# A nanobody against a DUF2249 domain-containing protein

The nanobody covers a helix of the target, a DUF2249 domain-containing protein from Actinomycetes, along with the loop before it and a neighbouring strand. This surface mixes exposed hydrophobic side chains with acidic and basic ones. Every structure and outcome here is computed, and none rests on a binding measurement.

Target sequence: MSGTDTPGGPEQVVDTREPGAASCAMLTNDAVDALGVGASFLLVADHDPIALRFMLDAERPGSTRWQPVEDGPQRWQVRITRVA

Starting nanobody: QVQLVESGGGLVQAGGSLRLSCAASGRTSSIRGIGWFRQAPGKEREFVAAIRLKSGSTYYADSVKGRFTISRDNAKNTVYLQMNSLKPEDTAVYYCAALVEVLDGSGIPVLDLYWGQGTQVTVSS

Folding the sequences together gives this model.
Amino acid sequence: MSGTDTPGGPEQVVDTREPGAASCAMLTNDAVDALGVGASFLLVADHDPIALRFMLDAERPGSTRWQPVEDGPQRWQVRITRVA
Amino acid sequence: QVQLVESGGGLVQAGGSLRLSCAASGRTSSIRGIGWFRQAPGKEREFVAAIRLKSGSTYYADSVKGRFTISRDNAKNTVYLQMNSLKPEDTAVYYCAALVEVLDGSGIPVLDLYWGQGTQVTVSS
């Protein structure tokens, strides 16, 4: 956790590598729904989440901004910000 | 700016094949990946397949695995979707989309999405 001395707590992490995740898209959509506009979370994956990005934008066009943080080959991390 | 033009749609009998093309132009060197989506009447747009252009890694929806193959021709800036063993439920408008890495005004890399206009695929029984 970072930002322990600020209101609102640290940036949330959504780790899609967890076993039993039936839909990474559902987890990610739920995480975006829980954000206020301007807030972000860190998505962690064991594969390049390009398919997830495409699925998310199909369902909610223009609602998120993606900043790559780590580009594999073992782990991918993307900061996802809700913009609408 | 990135522009995408889909082609190759049409009418085909069940069990048949079609090959869709997605030709990219503009700032194509910034394209990180290209994906295919489809939307049938009265349904939400759904993911079909994607390819990461640097590695060639491919991703498929469960409903098309084993029947559809995505590939690329780097020299032509074109991505293909080979659709085999077509079924009536594959009937839809097919869209390609490009995921493009750009720098924002502060120099931070972000991923933007650019969409084509779509091509109709109709599979008759």

Numbering runs sequentially along each chain, not by an antibody scheme. The target's helix presents I50, A51, R53, F54, M55, D57 and A58, its loop H47 and D48, and its strand region R65 to P68 and D71. Binder residues F37, F47, A50, A97, L99 and L113 surround target F54, while CDR3 runs along the strand.

Substitutions are always in the binder. Each round is compared with the parent, the best design up to that point.

## Round 1: I34T + D104G + I108Y + L113K

I34T + D104G + I108Y + L113K gives a large predicted loss. In the parent, I34 grazes target F54, D104 pairs with R65, I108 rests on Q67, and L113 lies against F54 and D57. The variant cannot be placed reliably on the target. A lysine beside F54 may be unwelcome, but the four effects cannot be separated.

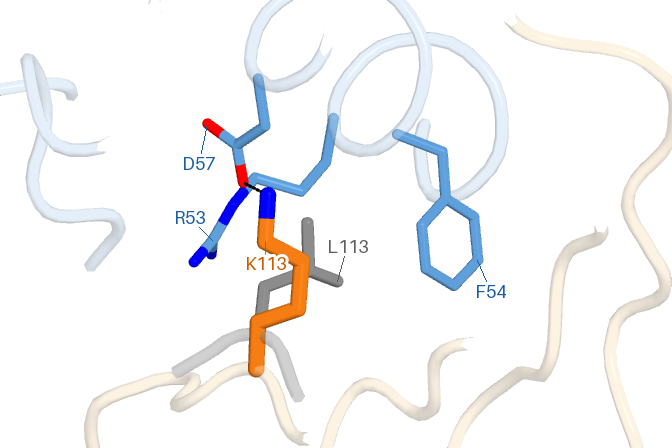
L113K near target R53, F54 and D57, with the old side chain gray, the new one orange and target residues blue. Dashes in these pictures mark polar contacts in a single prediction; some don't hold up in repeat predictions, and the text doesn't count them.

## Round 2: D104Q

D104Q leaves the modelled interaction about level, and the parent stays. The neutral amide gives up the salt bridge to target R65 and finds no stable partner, while binder P109 settles against P68. The bridge appears dispensable, as exposed ion pairs often are.

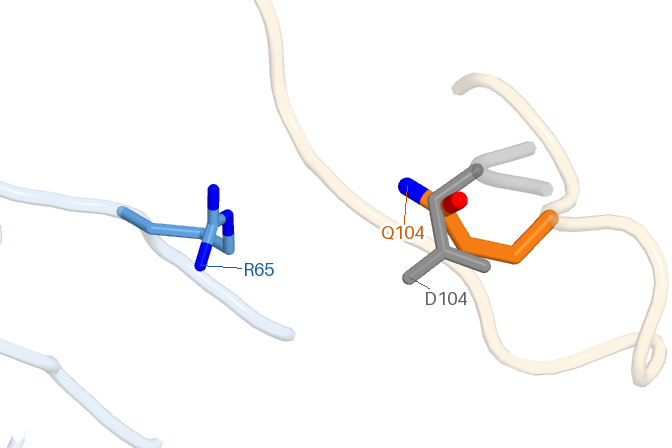
D104Q beside target R65.

## Round 3: R52Q

R52Q brings a large predicted gain and becomes the parent. In CDR2, arginine lies against target D48 and forms a salt bridge with it. Glutamine loses the bridge but packs against both D48 and I50. A shorter, neutral side chain seems to suit this hydrophobic edge better than a charged one.

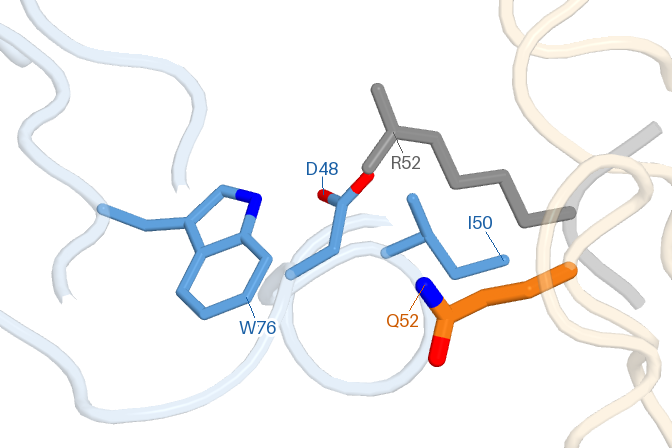
R52Q with target D48, I50 and W76.

## Round 4: G33A + Q52R + L99Y + P109D

With G33A + Q52R + L99Y + P109D, the modelled interaction gets much weaker. A33 leans on target I50, and Y99 adds hydrogen bonds to D57 and the backbone of R53 and F54. D109 loosens the contact with P68. R52 regains its bridge to target D48, while binder R32 loses its own. Undoing round 3 probably accounts for some of the loss, and the new hydrogen bonds do not rescue the set.

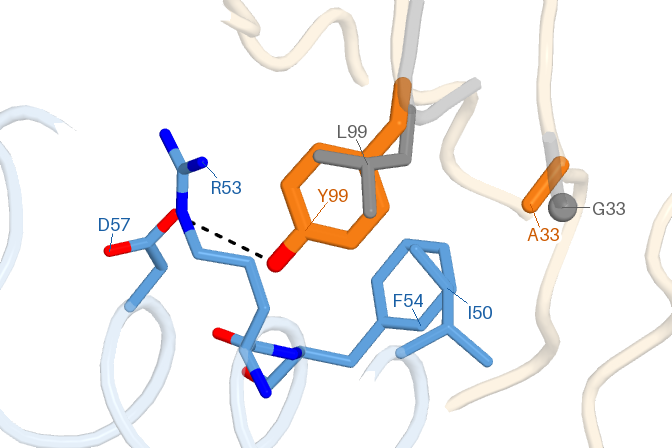
L99Y and G33A with target I50, R53, F54 and D57.

## Round 5: G35D + L99E + P109L + L113T

The predicted effect of G35D + L99E + P109L + L113T is strongly negative, and no dependable binding mode emerges. In the parent, G35, L99 and L113 all border target F54, and P109 touches P68. Placing acids and a small polar residue around an aromatic ring is a plausible cause, though no single substitution can be blamed.

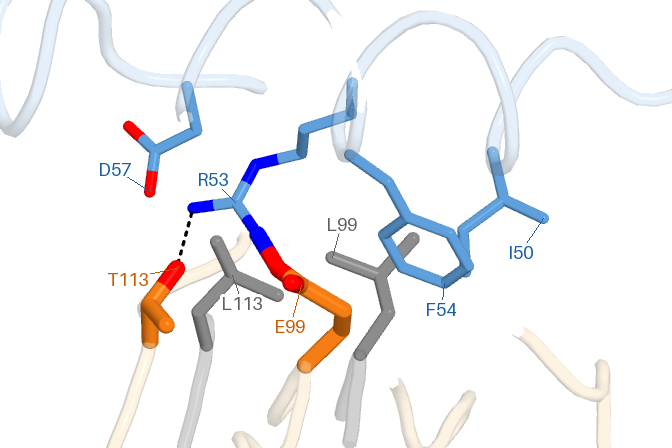
L99E and L113T near target I50, R53, F54 and D57.

## Round 6: L111I

L111I makes no appreciable predicted difference and is not kept. Both residues hydrogen-bond through their backbone to target R53 and to the backbone of W66. Isoleucine still packs on P68 but no longer on W66, so that side-chain contact looks expendable.

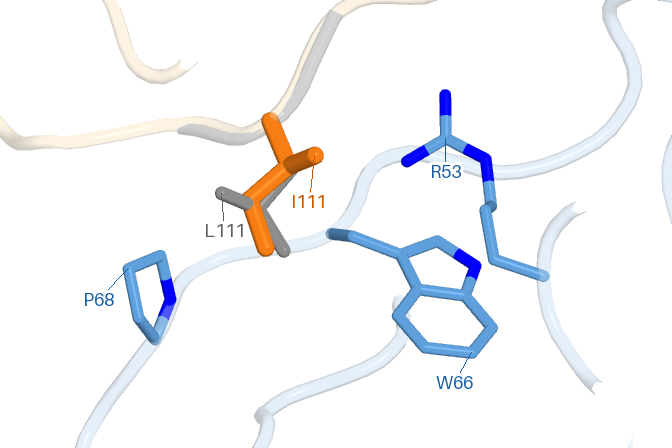
L111I with target R53, W66 and P68.

## Round 7: I34F + Y59R + P109K + L111I

I34F + Y59R + P109K + L111I results in a predicted loss. Position 59 trades packing on target A51 for a hydrogen bond to H47, and K109 only skims the strand where proline rested on P68. F34 remains marginal to target F54. Since L111I is neutral alone, suspicion falls on the other three.

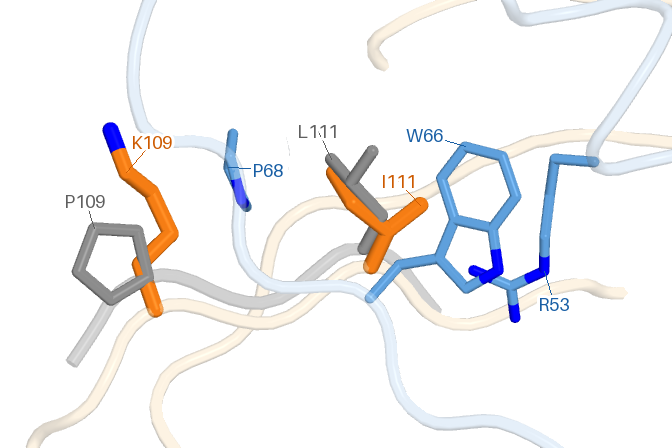
L111I and P109K with target R53, W66 and P68.

## Round 8: V110I

V110I is predicted to be neutral, so the parent is unchanged. Valine and isoleucine both lie against target R65, whose long aliphatic stem can support a hydrophobic neighbour. The added carbon finds no new partner.

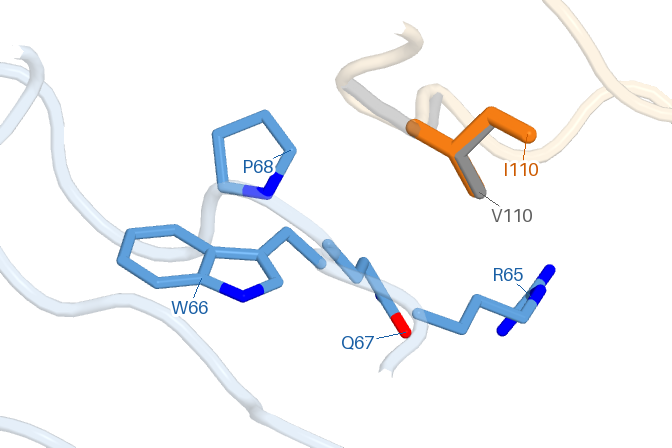
V110I alongside target R65, W66, Q67 and P68.

## Round 9: E101W

E101W makes the modelled interaction far weaker. It removes a negative charge near target D71 and puts a ring on P68, both seemingly helpful. Binder L111 loses its packing on W66, but round 6 shows no cost for that. The contacts do not explain the drop; the bulky indole may disturb CDR3.

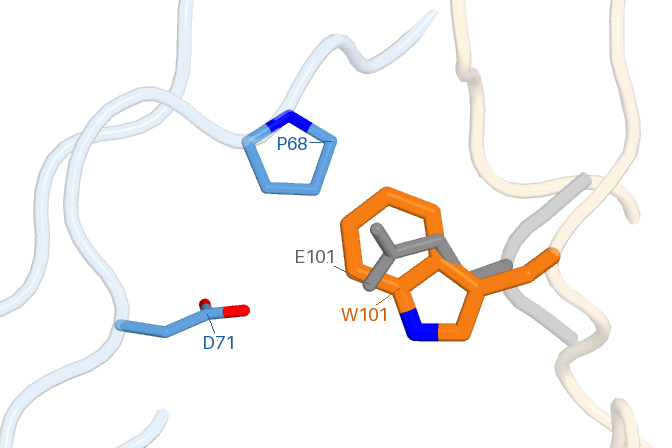
E101W with target P68 and D71.

## Round 10: L111D

A large predicted loss follows from L111D. Aspartate keeps the backbone hydrogen bonds to target R53 and W66 and the contact with P68, just as the tolerated isoleucine does. The difference is therefore probably chemical: a carboxylate is costly to shield from water in a spot suited to hydrocarbon.

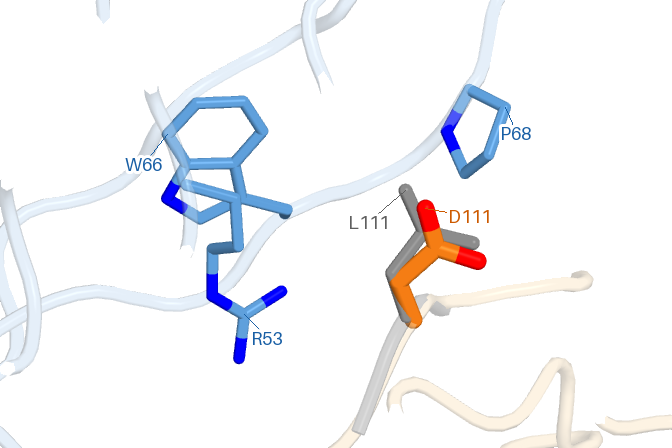
L111D with target R53, W66 and P68.

## Round 11: P109A

For P109A the prediction barely moves, and the parent stands. Proline packs on target P68, whereas alanine only brushes W66, Q67 and P68. Neither that packing nor proline's rigidity seems essential.

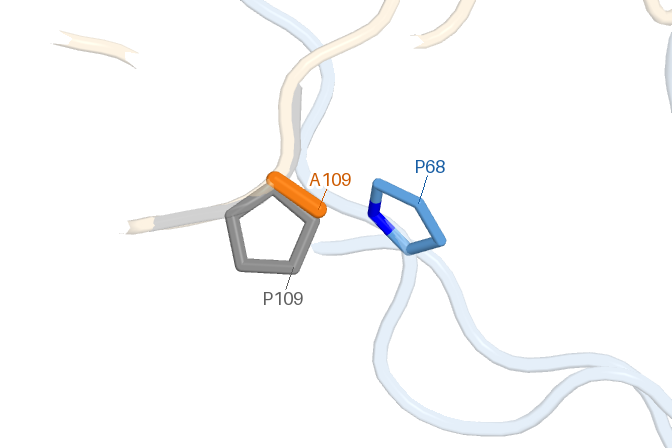
P109A next to target P68.

## Round 12: E101D + P109A + V110I + L111I

The predicted effect of E101D + P109A + V110I + L111I is positive, and all four are carried forward. The shorter D101 lightly touches target P68 and no longer sits close to the like charge of D71. A109, I110 and I111 make the contacts seen in their individual rounds, each of which is neutral. Reduced repulsion is an attractive explanation, but E101D is not tested alone and the substitutions may cooperate.

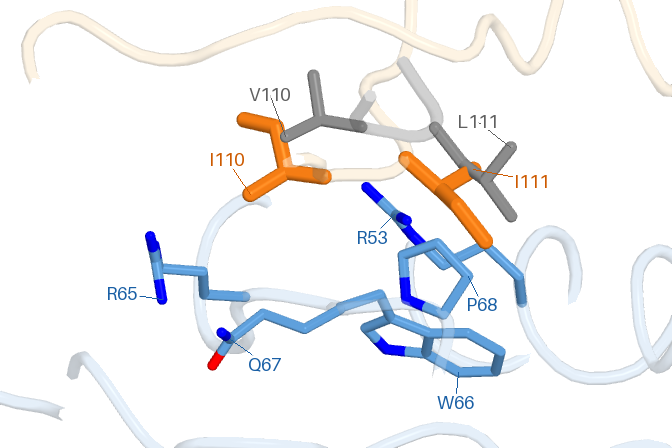
L111I and V110I with target R53, R65, W66, Q67 and P68.

## Round 13: Y59H

Y59H yields neither a predicted gain nor a loss, and is not adopted. The parent's CDR2 tyrosine covers target I50 and A51, while histidine reaches only A51. A smaller ring apparently suffices.

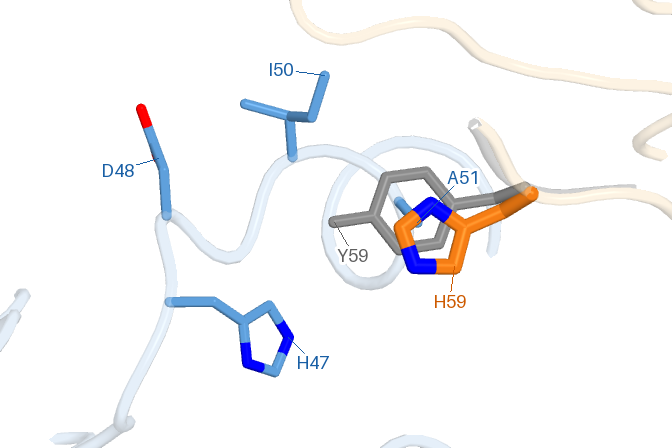
Y59H with target H47, D48, I50 and A51.

## Round 14: L99W

The modelled interaction weakens sharply with L99W. Leucine fits against target I50, R53 and F54. Tryptophan gains a hydrogen bond to D57 but leaves I50, and binder L113 comes off F54. The larger ring probably crowds the hydrophobic centre, at a cost that the polar contact cannot repay.

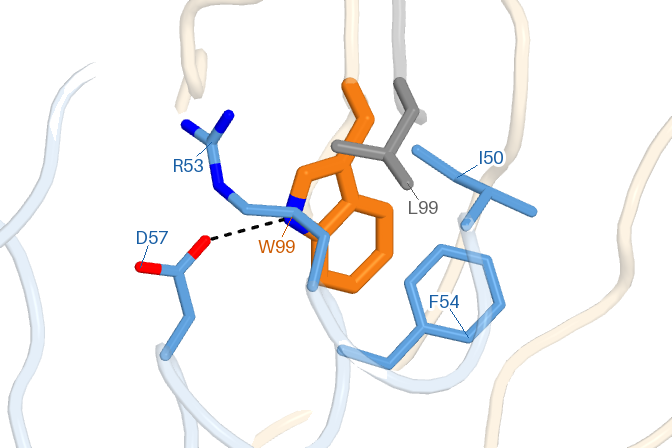
L99W with target I50, R53, F54 and D57.

## Round 15: R32G + I34K + A50S + I110Y

R32G + I34K + A50S + I110Y produces a large predicted loss. Glycine removes the CDR1 salt bridges to target D48 and D71, while K34 and S50 bring polar groups near F54. Binder Y59 also slips off target I50. Y110 extends from R65 to Q67 and binder Q52 gains a hydrogen bond to D48, without compensating. The lost bridges and the added polarity could each contribute.

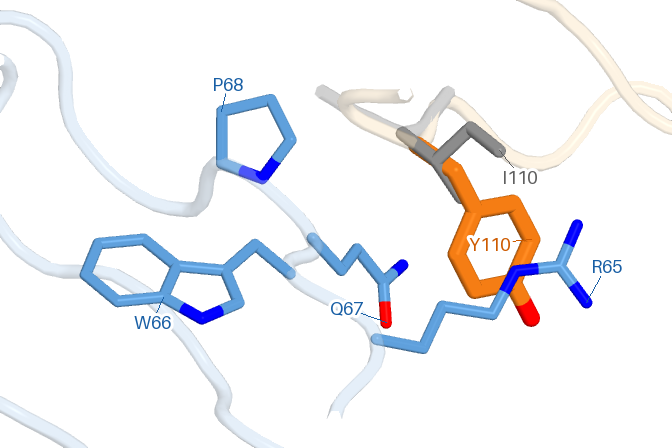
I110Y along target R65, W66, Q67 and P68.

## Round 16: Y59W + L99N + I108N + L113R

For Y59W + L99N + I108N + L113R, the predicted effect is heavily negative, and the complex is too uncertain for new contacts to be read. In the parent, Y59 covers target I50 and A51, I108 meets Q67, and both leucines flank F54. As in round 5, making both leucines polar may break up the centre, though the other substitutions could matter too.

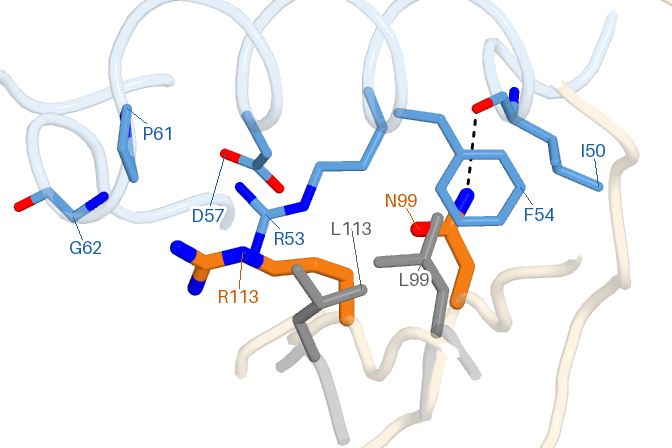
L113R and L99N near target I50, R53, F54, D57, P61 and G62.

## Round 17: I34L

I34L leaves the modelled interaction essentially unchanged and is not retained. Either isomer makes only glancing contact with target F54, although binder A97 now packs on that ring. The swap preserves size and hydrophobicity, which probably explains the tolerance.

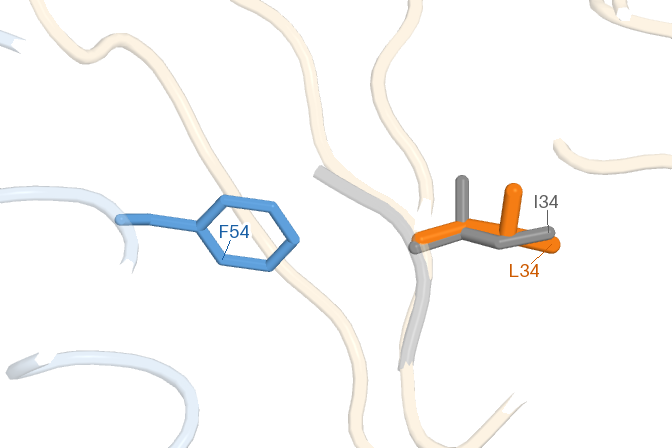
I34L near target F54.

## Round 18: Y59L

Y59L weakens the modelled interaction. Leucine loses tyrosine's packing on target I50 and scarcely reaches A51. Histidine also gives up I50 without penalty, so the likelier need is a flat ring resting on A51.

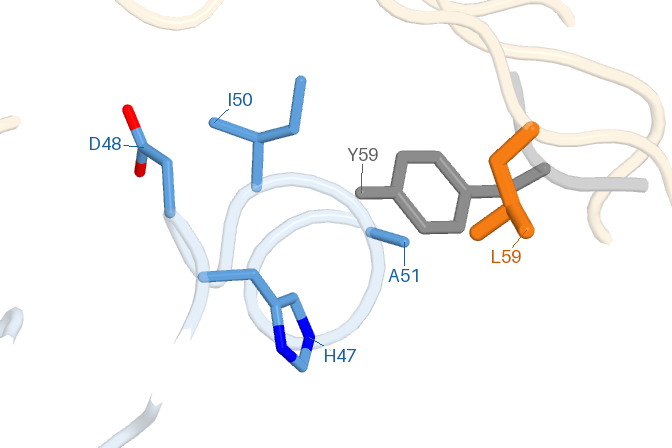
Y59L with target H47, D48, I50 and A51.

## The resulting design

The best design is the parent from round 12, carrying R52Q + E101D + P109A + V110I + L111I. Its interface is modelled with confidence, and its predicted gain over the start is large.

Final nanobody: QVQLVESGGGLVQAGGSLRLSCAASGRTSSIRGIGWFRQAPGKEREFVAAIQLKSGSTYYADSVKGRFTISRDNAKNTVYLQMNSLKPEDTAVYYCAALVDVLDGSGIAIIDLYWGQGTQVTVSS

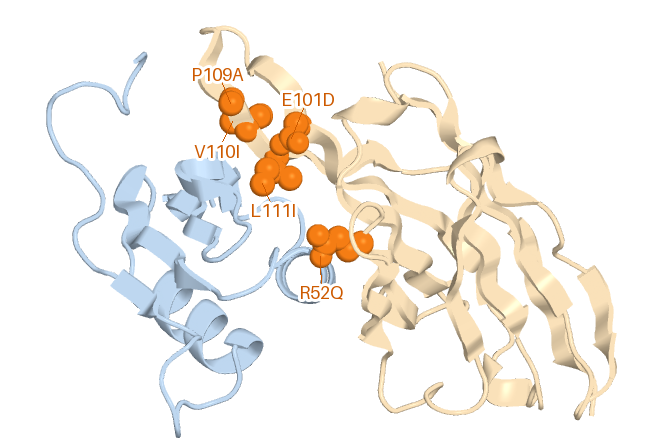
The final complex, with the target pale blue, the binder pale orange and side chains that differ from the start as orange spheres.

## What this target wants

The predictions favor a close hydrophobic fit around target F54, supplied by binder F37, F47, A50, L99 and L113. Leucine suits position 99, where tryptophan is too disruptive, and every set that adds polar residues around F54 fares poorly. At the start of the target helix, they favor glutamine over arginine at binder position 52, and tyrosine or histidine over leucine at 59.

Along the target strand, binder position 111 supplies backbone hydrogen bonds and does well with leucine or isoleucine, but not aspartate. Position 110 accepts valine or isoleucine, and 109 proline or alanine. Aspartate at 101 belongs to the best combination, whereas tryptophan is to be avoided.

Salt bridges vary in predicted value. Binder D104's is dispensable, R52's is worth trading away, and those of R32 to target D48 and D71 persist in the best design without being tested alone. Overall, the predictions favor well-fitted side chains over added bulk or extra polar contacts.